# Redesigning a minibinder against a PepSY-like domain protein, swap by swap

The target is a beta-lactamase-inhibitor-like PepSY-like domain-containing protein from Bacteria.

Target sequence: MKKILITATALFSTLLLCIGSNAQGTAVPSEVLSSFNAHFKNPQMSRWVAIHDSHVATFTMDGQNWRDAYFTNEGDFKGVGHYITFDQLPIGVQEKLNNDYNSYGIIELYQFDCTESGICFFATMRNEKNTLTLKLDDLGYVAYSKKDKIKQIKPTDALAATTKSKNQ

Starting binder sequence: SEELLEFLSEVFESALEMDEAEGINPMEVLADAASEYIEENGIEGNEEFKEILRAMKRELAHYHMAKLVANFLNGYDEEQ

Folding the sequences together gives this model.
Amino acid sequence: MKKILITATALFSTLLLCIGSNAQGTAVPSEVLSSFNAHFKNPQMSRWVAIHDSHVATFTMDGQNWRDAYFTNEGDFKGVGHYITFDQLPIGVQEKLNNDYNSYGIIELYQFDCTESGICFFATMRNEKNTLTLKLDDLGYVAYSKKDKIKQIKPTDALAATTKSKNQ
Amino acid sequence: SEELLEFLSEVFESALEMDEAEGINPMEVLADAASEYIEENGIEGNEEFKEILRAMKRELAHYHMAKLVANFLNGYDEEQ
Repeated sequence: MKKILITATALFSTLLLCIGSNAQGTAVPSEVLSSFNAHFKNPQMSRWVAIHDSHVATFTMDGQNWRDAYFTNEGDFKGVGHYITFDQLPIGVQEKLNNDYNSYGIIELYQFDCTESGICFFATMRNEKNTLTLKLDDLGYVAYSKKDKIKQIKPTDALAATTKSKNQ
Repeated sequence: SEELLEFLSEVFESALEMDEAEGINPMEVLADAASEYIEENGIEGNEEFKEILRAMKRELAHYHMAKLVANFLNGYDEEQ
């Protein structure tokens, strides 16, 4: 059981290295690695992705709490993010979501501690017809809001295509 | 088991392809595929399936949010 979890994590991390347009399978620049190790003590199970001009490490320092560290190609540390629960949000953000967005179900809540602009929060939400992506400050002011229609792509069609490719 | 890992790896790859091609949140693809698999195979309560799914959710979630935040840091508007 624990071997399966470790194997699954390693497999999925390897698949992430093979992703499309914005990821690169290149080595992490030495400046980025140096900056990472200078900012975080004893990082464990570090996995890296390259997205545009950013390198992002997903890692843990205690085996339980996962963090994402964001760097430029030159090793400049841009910030750190992590998933949070609703109760961990500042009260102003909680009130904003409850008062103005109560018709949506929350999918993801993420705190980002930006070195240049301070703490902000990303929320992804959905109802039956739309997804909503928000960026909020720690007082609950919305700096960015994007609404998209939910695309009706059936997972069965995707799985059927994958199964057919494997020849069942 | 080996078959379960292979199946879920294919779902993982499909979720990434849909995110790259269609701009679909891969967590939604994963959730829908898992629900259909459970409904068809009756494996609700299978601890191996649940643990693999949790690991997969973690990897997909961190990747998706990393794309969102990195696009913001680089000045791109998020259009998936």

Nothing here was measured at the bench: the structures and the binding effects are all computational predictions.

## S9W/E59Q

The first mutant pairs S9W with E59Q, and its predicted affinity stays level with the starting design, which remains the running best. On the binder's first helix, Ser9 only grazes the target, and Trp9 finds no lasting contact either. On the third helix, Glu59 packs on target Phe12 and Arg47, hydrogen-bonds to target Ser13 and forms a salt bridge with target Arg47. Gln59 keeps only the packing on Arg47. Glutamine is neutral, so the salt bridge has to go, yet the contacts don't show why the score holds.

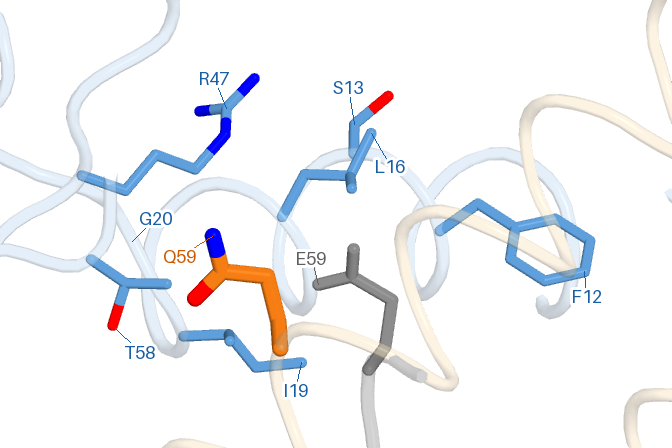
Close-up of E59Q, with the old side chain in gray, the new one in orange and target residues including Phe12, Ser13 and Arg47 in blue. In every panel, a dashed line is a polar contact in that particular model; the text counts only contacts that most of the models share.

## L8R/F12R

Next come two arginines on the first helix, L8R and F12R together. Again the mutant scores about even with the running best, so the start stays. Binder Leu8 makes only a glancing touch on target Phe12, while binder Phe12 packs on target Phe12, Leu15 and Leu16. In the shifted pose, neither arginine holds a steady contact. Arginine is charged and probably suits that greasy patch poorly, but the pair can't tell us what each swap does alone.

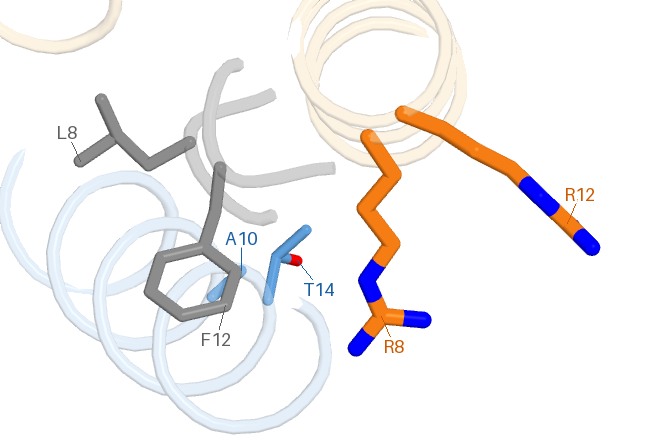
Close-up of L8R and F12R, with the old binder laid onto the new pose and target Ala10 and Thr14 drawn.

## E22D

Now a small change, E22D, near the end of the first helix. The modelled interface neither improves nor deteriorates, and the start is kept. The backbone at binder Glu22 hydrogen-bonds to target Lys151; with Asp22 that bond is gone, leaving light touches on target Lys149 and Lys151. The negative charge survives on a shorter side chain, which may be why so little changes.

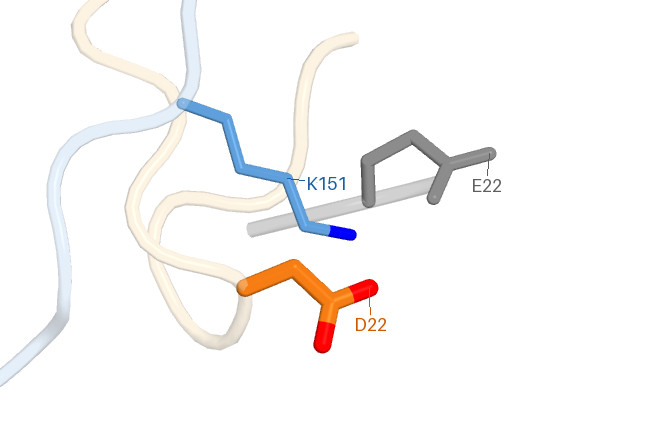
Close-up of E22D, with the old binder laid onto the new pose and target Lys151 drawn.

## A61E

On the third helix we try A61E, and predicted affinity holds steady, so the running best is unchanged. Ala61 packs on target Tyr83, and its backbone hydrogen-bonds to the same residue. Glu61 loses both and ends up near target Glu108, a like charge. That looks unfavorable on paper, and the listed contacts don't explain why there is no visible penalty.

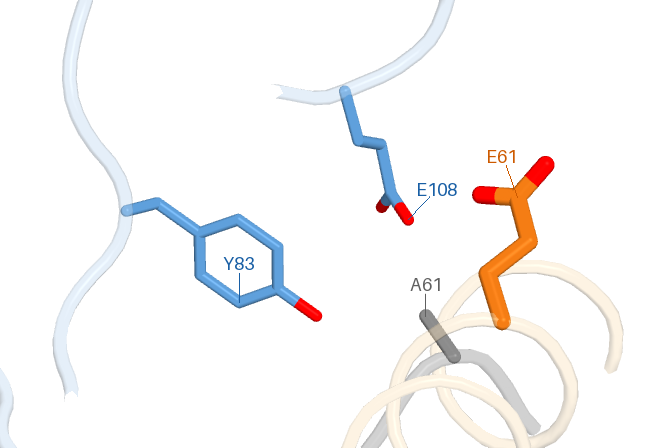
Close-up of A61E, with target Tyr83 and Glu108 drawn.

## E20L

What about trading charge for grease on the first helix? The E20L mutant scores the same as the running best, and we carry on from the start. Glu20 packs on target Ile19, whereas Leu20 has no steady partner. Leucine is hydrophobic, but that presumably helps only when the side chain settles against the target, and here it doesn't.

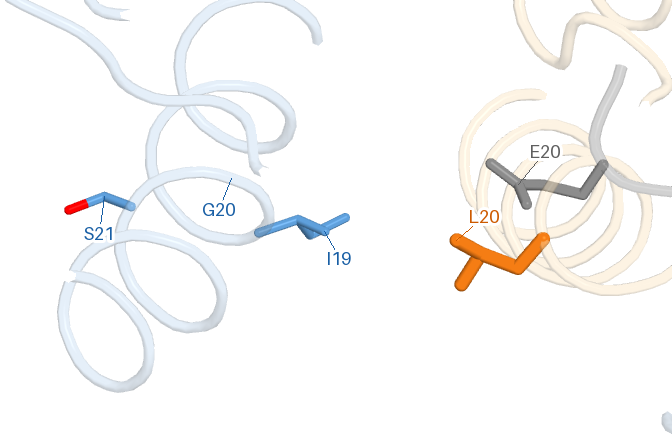
Close-up of E20L, with target Ile19, Gly20 and Ser21 drawn.

## E59D

Back to position 59, this time with E59D. There is no clear change in the score, so the start still leads. Asp59 keeps the packing and the salt bridge with target Arg47, but loses the packing on target Phe12 and the hydrogen bond to target Ser13. Aspartate has the same charge on a shorter side chain, which plausibly explains what stays and what goes.

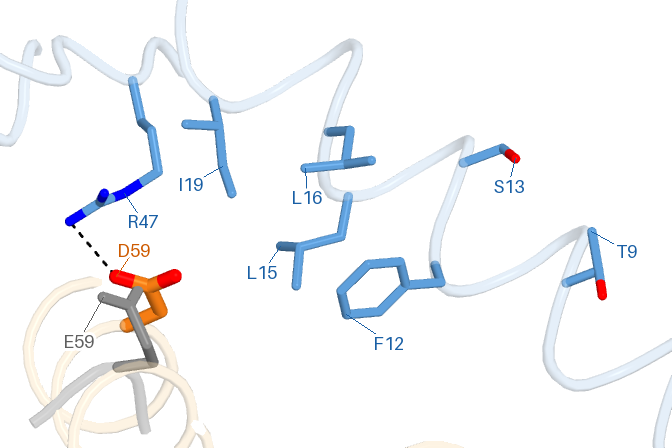
Close-up of E59D, with target residues including Phe12, Ser13 and Arg47 drawn.

## R58D

One position earlier, R58D reverses a charge, and the mutant lands level with the running best, which stays put. Arg58 hydrogen-bonds to target Thr9, packs on target Trp66 and sits close to target Arg47, a like charge. Asp58 holds no steady contact at all. Perhaps removing the repulsion near Arg47 offsets the lost contacts.

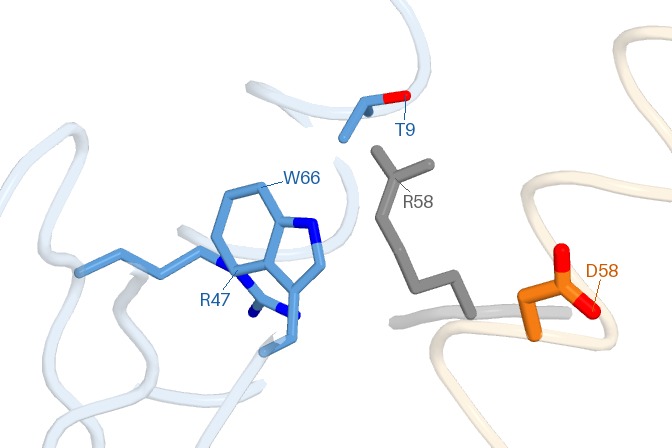
Close-up of R58D, with target Thr9, Arg47 and Trp66 drawn.

## E28A/V69L

This mutant joins E28A on the second helix to V69L on the third. It scores below the running best, so the start is kept. Glu28 packs on target Arg126 and forms a salt bridge with it; Ala28 only brushes past. Leu69 still packs on target Tyr70, Tyr110, Phe112 and Phe122, just as Val69 does. The lost charge pairing is a reasonable suspect, but leucine is also bulkier than valine, and the two swaps are not separated.

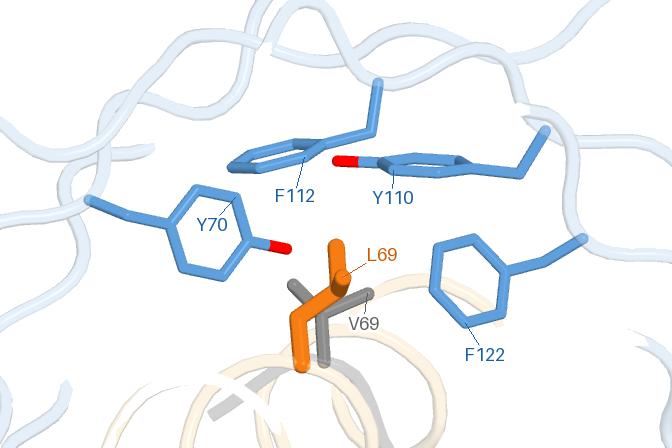
Close-up of V69L, with target Tyr70, Tyr110, Phe112 and Phe122 drawn.

## A66K

A66K puts a long, charged side chain on the third helix. Predicted affinity is essentially unmoved, and the start remains in place. Ala66 packs on target Val56; Lys66 does too, and adds target Asp68. Opposite charges should welcome each other there, but the pose shifts and several first-helix contacts disappear, which may cancel the benefit.

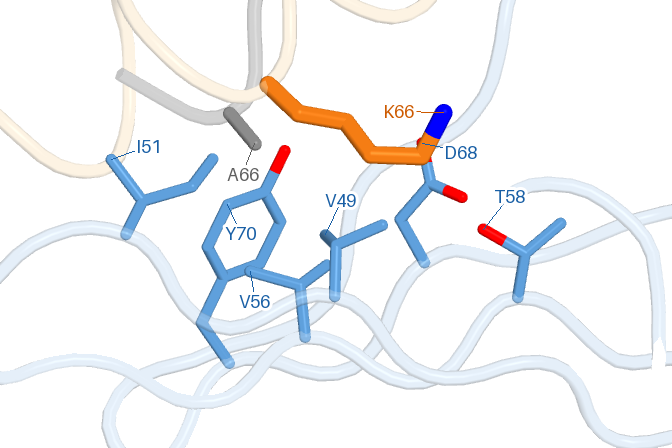
Close-up of A66K, with target residues including Val56, Asp68 and Tyr70 drawn.

## M56I

Also on the third helix, M56I exchanges one hydrophobic side chain for another. The result is a tie with the running best, and the swap is not carried forward. Met56 packs on target Phe12, and so does Ile56. Like replaces like, which fits the flat outcome.

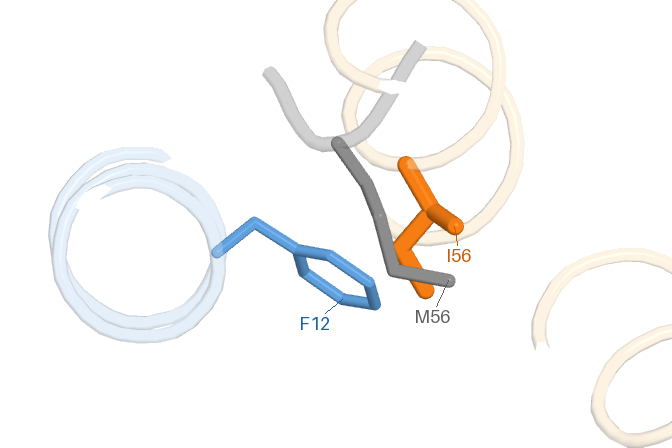
Close-up of M56I, with target Phe12 drawn.

## L68Q

With L68Q, a polar side chain takes a hydrophobic one's place on the third helix. The mutant scores on par with the running best, so we stay with the start. Leu68 packs on target Phe122 and Thr133, and Gln68 keeps both. Glutamine is close to leucine in size, which may be enough to preserve the packing.

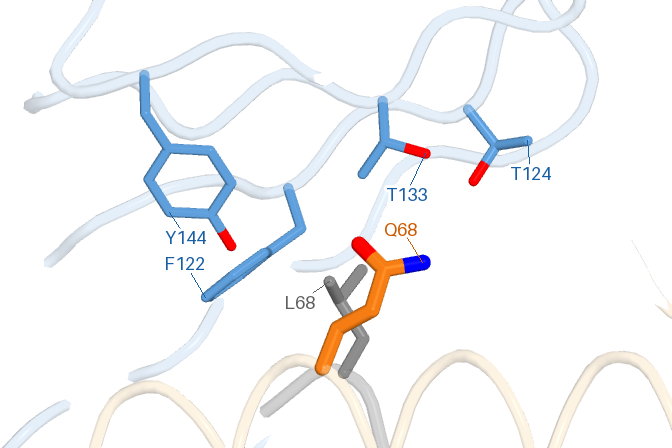
Close-up of L68Q, with target Phe122, Thr124, Thr133 and Tyr144 drawn.

## S14G

On the first helix, S14G strips away a side chain. Again the modelled interface is no better and no worse, and the start carries on. Ser14 just grazes target Thr162, while the backbone of Gly14 hydrogen-bonds to it. Elsewhere, binder Arg58 loses its packing on target Trp66. Glycine also tends to loosen a helix, so gains and costs may balance.

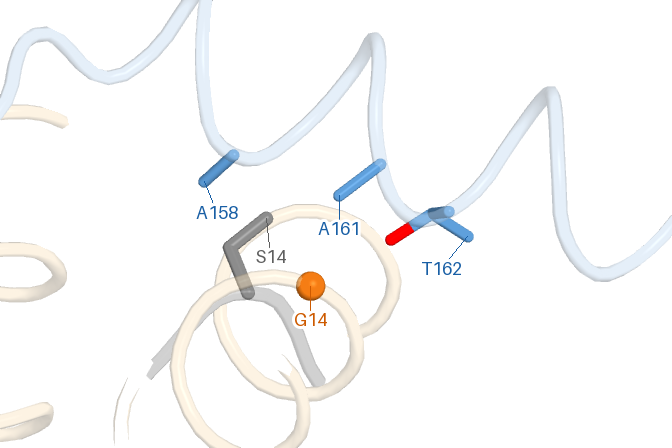
Close-up of S14G, with target Ala158, Ala161 and Thr162 drawn.

## L8R

Here L8R returns, now without F12R. Predicted affinity rises, and this mutant becomes the running best. Arg8 itself sits near target Arg47, a like charge, so its own contact doesn't explain the gain. The pose shifts, though: binder Phe12 now packs on target Arg47, and binder Arg58 and Glu59 both hydrogen-bond to target Ser46. Those neighbors may carry the benefit. The earlier double mutant showed no such rise, a hint that Phe12 is worth keeping beside Arg8.

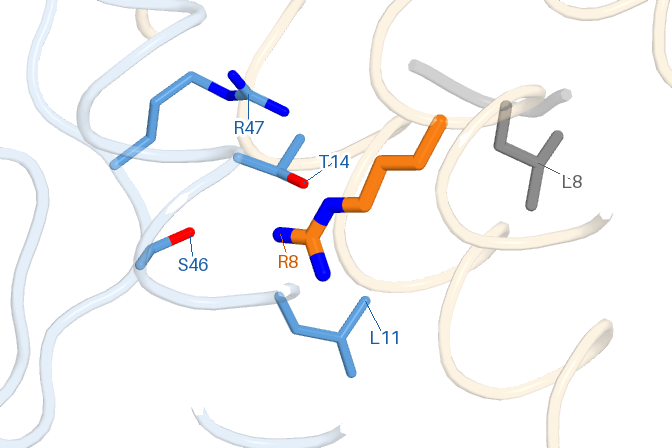
Close-up of L8R, with the old binder laid onto the new pose and target Leu11, Thr14, Ser46 and Arg47 drawn.

## L5A/F12Q

Building on Arg8, we swap two more first-helix residues, L5A and F12Q. The mutant scores far below the running best, which stays as it was. Position 5 has no steady contact before or after. Binder Phe12 packs on target Arg47 and Val49, whereas Gln12 merely skims Arg47. Losing a large aromatic side chain is the likelier cause, though the pair leaves that unproven.

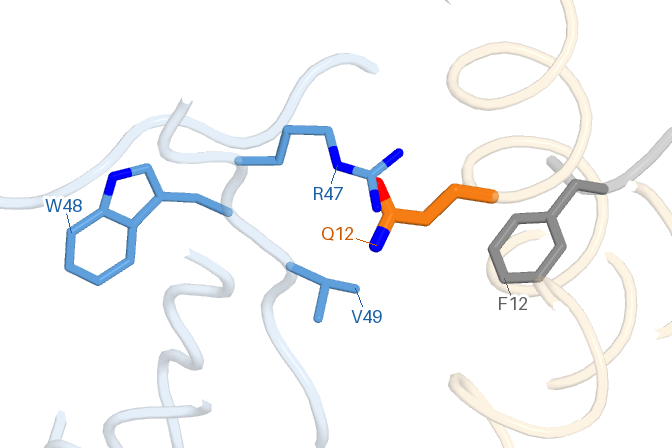
Close-up of F12Q, with the old binder laid onto the new pose and target Arg47, Trp48 and Val49 drawn.

## R58K/Y63L

Two third-helix swaps come together now, R58K and Y63L. The modelled interface deteriorates sharply, and the running best is kept. Arg58 hydrogen-bonds to target Ser46 and packs on target Trp66; Lys58 does neither steadily. Tyr63 packs on target Val49 and Ile51, while Leu63 keeps only Val49. Leucine lacks tyrosine's aromatic ring, which may cost contact, but this mutant can't divide the blame.

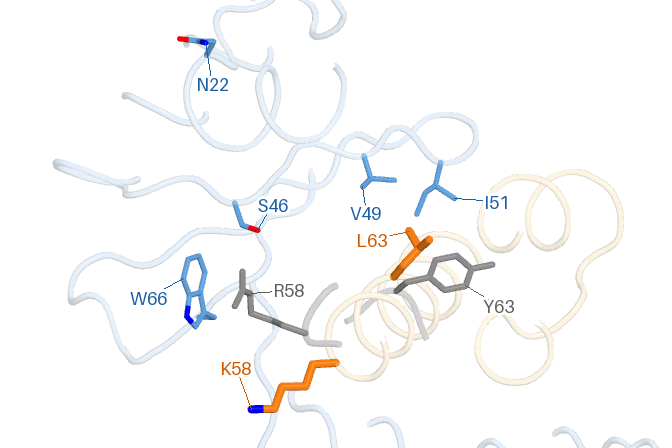
Close-up of R58K and Y63L, with target residues including Ser46, Val49, Ile51 and Trp66 drawn.

## R8I/A61S

R8I takes the arginine back out, alongside A61S. Predicted affinity falls a long way, and the running best keeps Arg8 and Ala61. Ile8 packs on target Phe12. Ser61 hydrogen-bonds to target Glu108 but gives up both the packing and the backbone bond to target Tyr83. The pose shifts, and binder Arg58 loses target Ser46 and Trp66. A hydrophobic residue at position 8 may favor the greasier placement of the first helix, but either swap could be responsible.

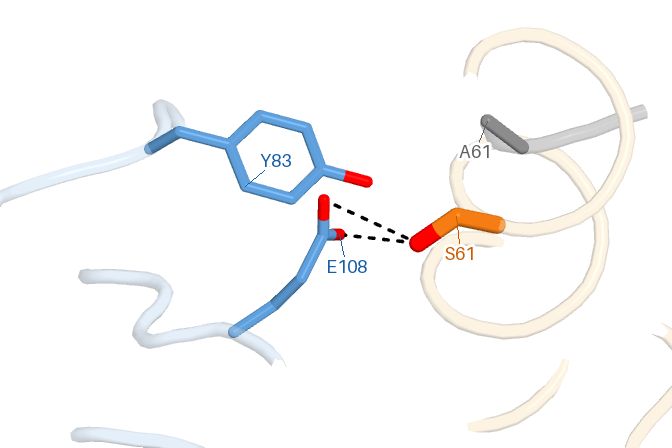
Close-up of A61S, with target Tyr83 and Glu108 drawn.

## R58M

With R58M, position 58 is tested alone on the Arg8 background. The score barely differs from the running best, which is left unchanged. Met58 loses the hydrogen bond to target Ser46 but still packs on target Trp66. Methionine is uncharged yet long enough to pack, which may be sufficient. This points some suspicion for the R58K/Y63L drop toward Tyr63, without proving it.

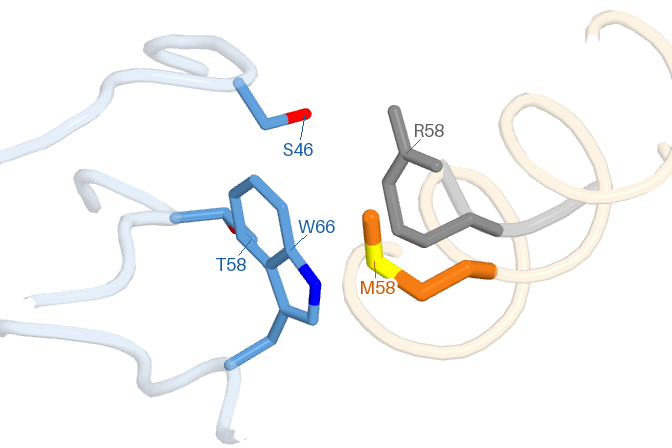
Close-up of R58M, with target Ser46, Thr58 and Trp66 drawn.

## E10D/D77L

Finally, E10D on the first helix meets D77L in the loop near the binder's end. This mutant scores above the running best and replaces it. Position 10 has no steady contact before or after. Asp77 has none either, but Leu77 packs on target Tyr144, a match of hydrophobic with aromatic. Nearby, binder Glu79 gains a salt bridge with target Lys135, and Gln80 gains a backbone-to-backbone hydrogen bond with target Ala143. The loop looks like the source, though E10D is never tested apart.

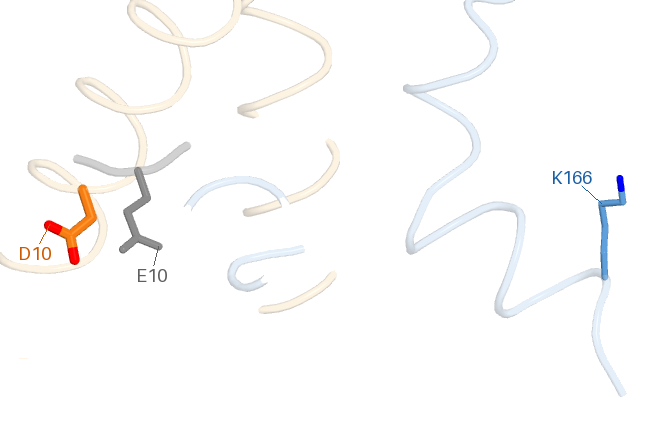
Close-up of E10D, with target Lys166 drawn.

## The design we end with

The overall best carries L8R, E10D and D77L. Its predicted affinity is far above the start's, and its modelled interface is confident.

Final binder sequence: SEELLEFRSDVFESALEMDEAEGINPMEVLADAASEYIEENGIEGNEEFKEILRAMKRELAHYHMAKLVANFLNGYLEEQ

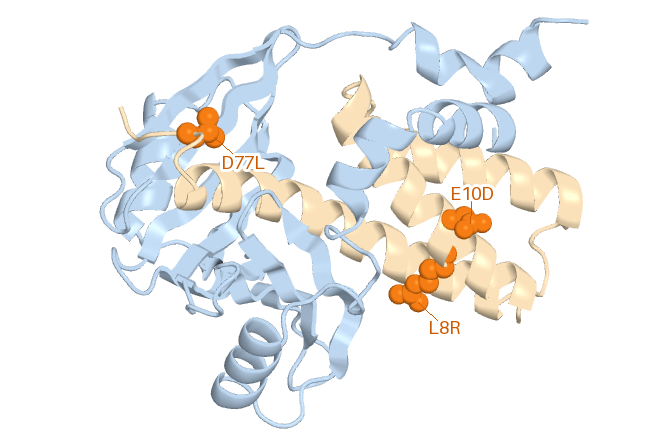
The whole final complex, with the target in pale blue, the binder in pale orange and the side chains that differ from the start as orange spheres.

## What this target wants from a binder

The predictions favor a third helix that does most of the work. Binder Met65, Leu68, Val69, Phe72 and Leu73 offer hydrophobic side chains to a target surface rich in aromatics: Tyr70, Tyr110, Phe112 and Phe122. Leu68 tolerates glutamine, so not every one must be greasy. His62 adds a hydrogen bond to target Asp68, but it is never swapped, so its value is untested.

On the first helix, the predictions favor arginine at position 8 with an aromatic Phe12 beside it. Avoid polar replacements at 12, with the caution that both were tried only in pairs. Keep Tyr63 and Ala61 when Arg8 is present; their losses also came in pairs, and Ala61 accepted glutamate in the starting design.

Position 58 is forgiving: aspartate and methionine each cost nothing clear. Position 59 keeps its score as aspartate, and as glutamine alongside S9W. Keeping Glu28 near target Arg126 seems prudent, though that evidence is shared with V69L.

At the binder's end, a hydrophobic residue at 77 suits target Tyr144, with Glu79 facing target Lys135. That is the modelled pattern to build on, again with E10D in the mix.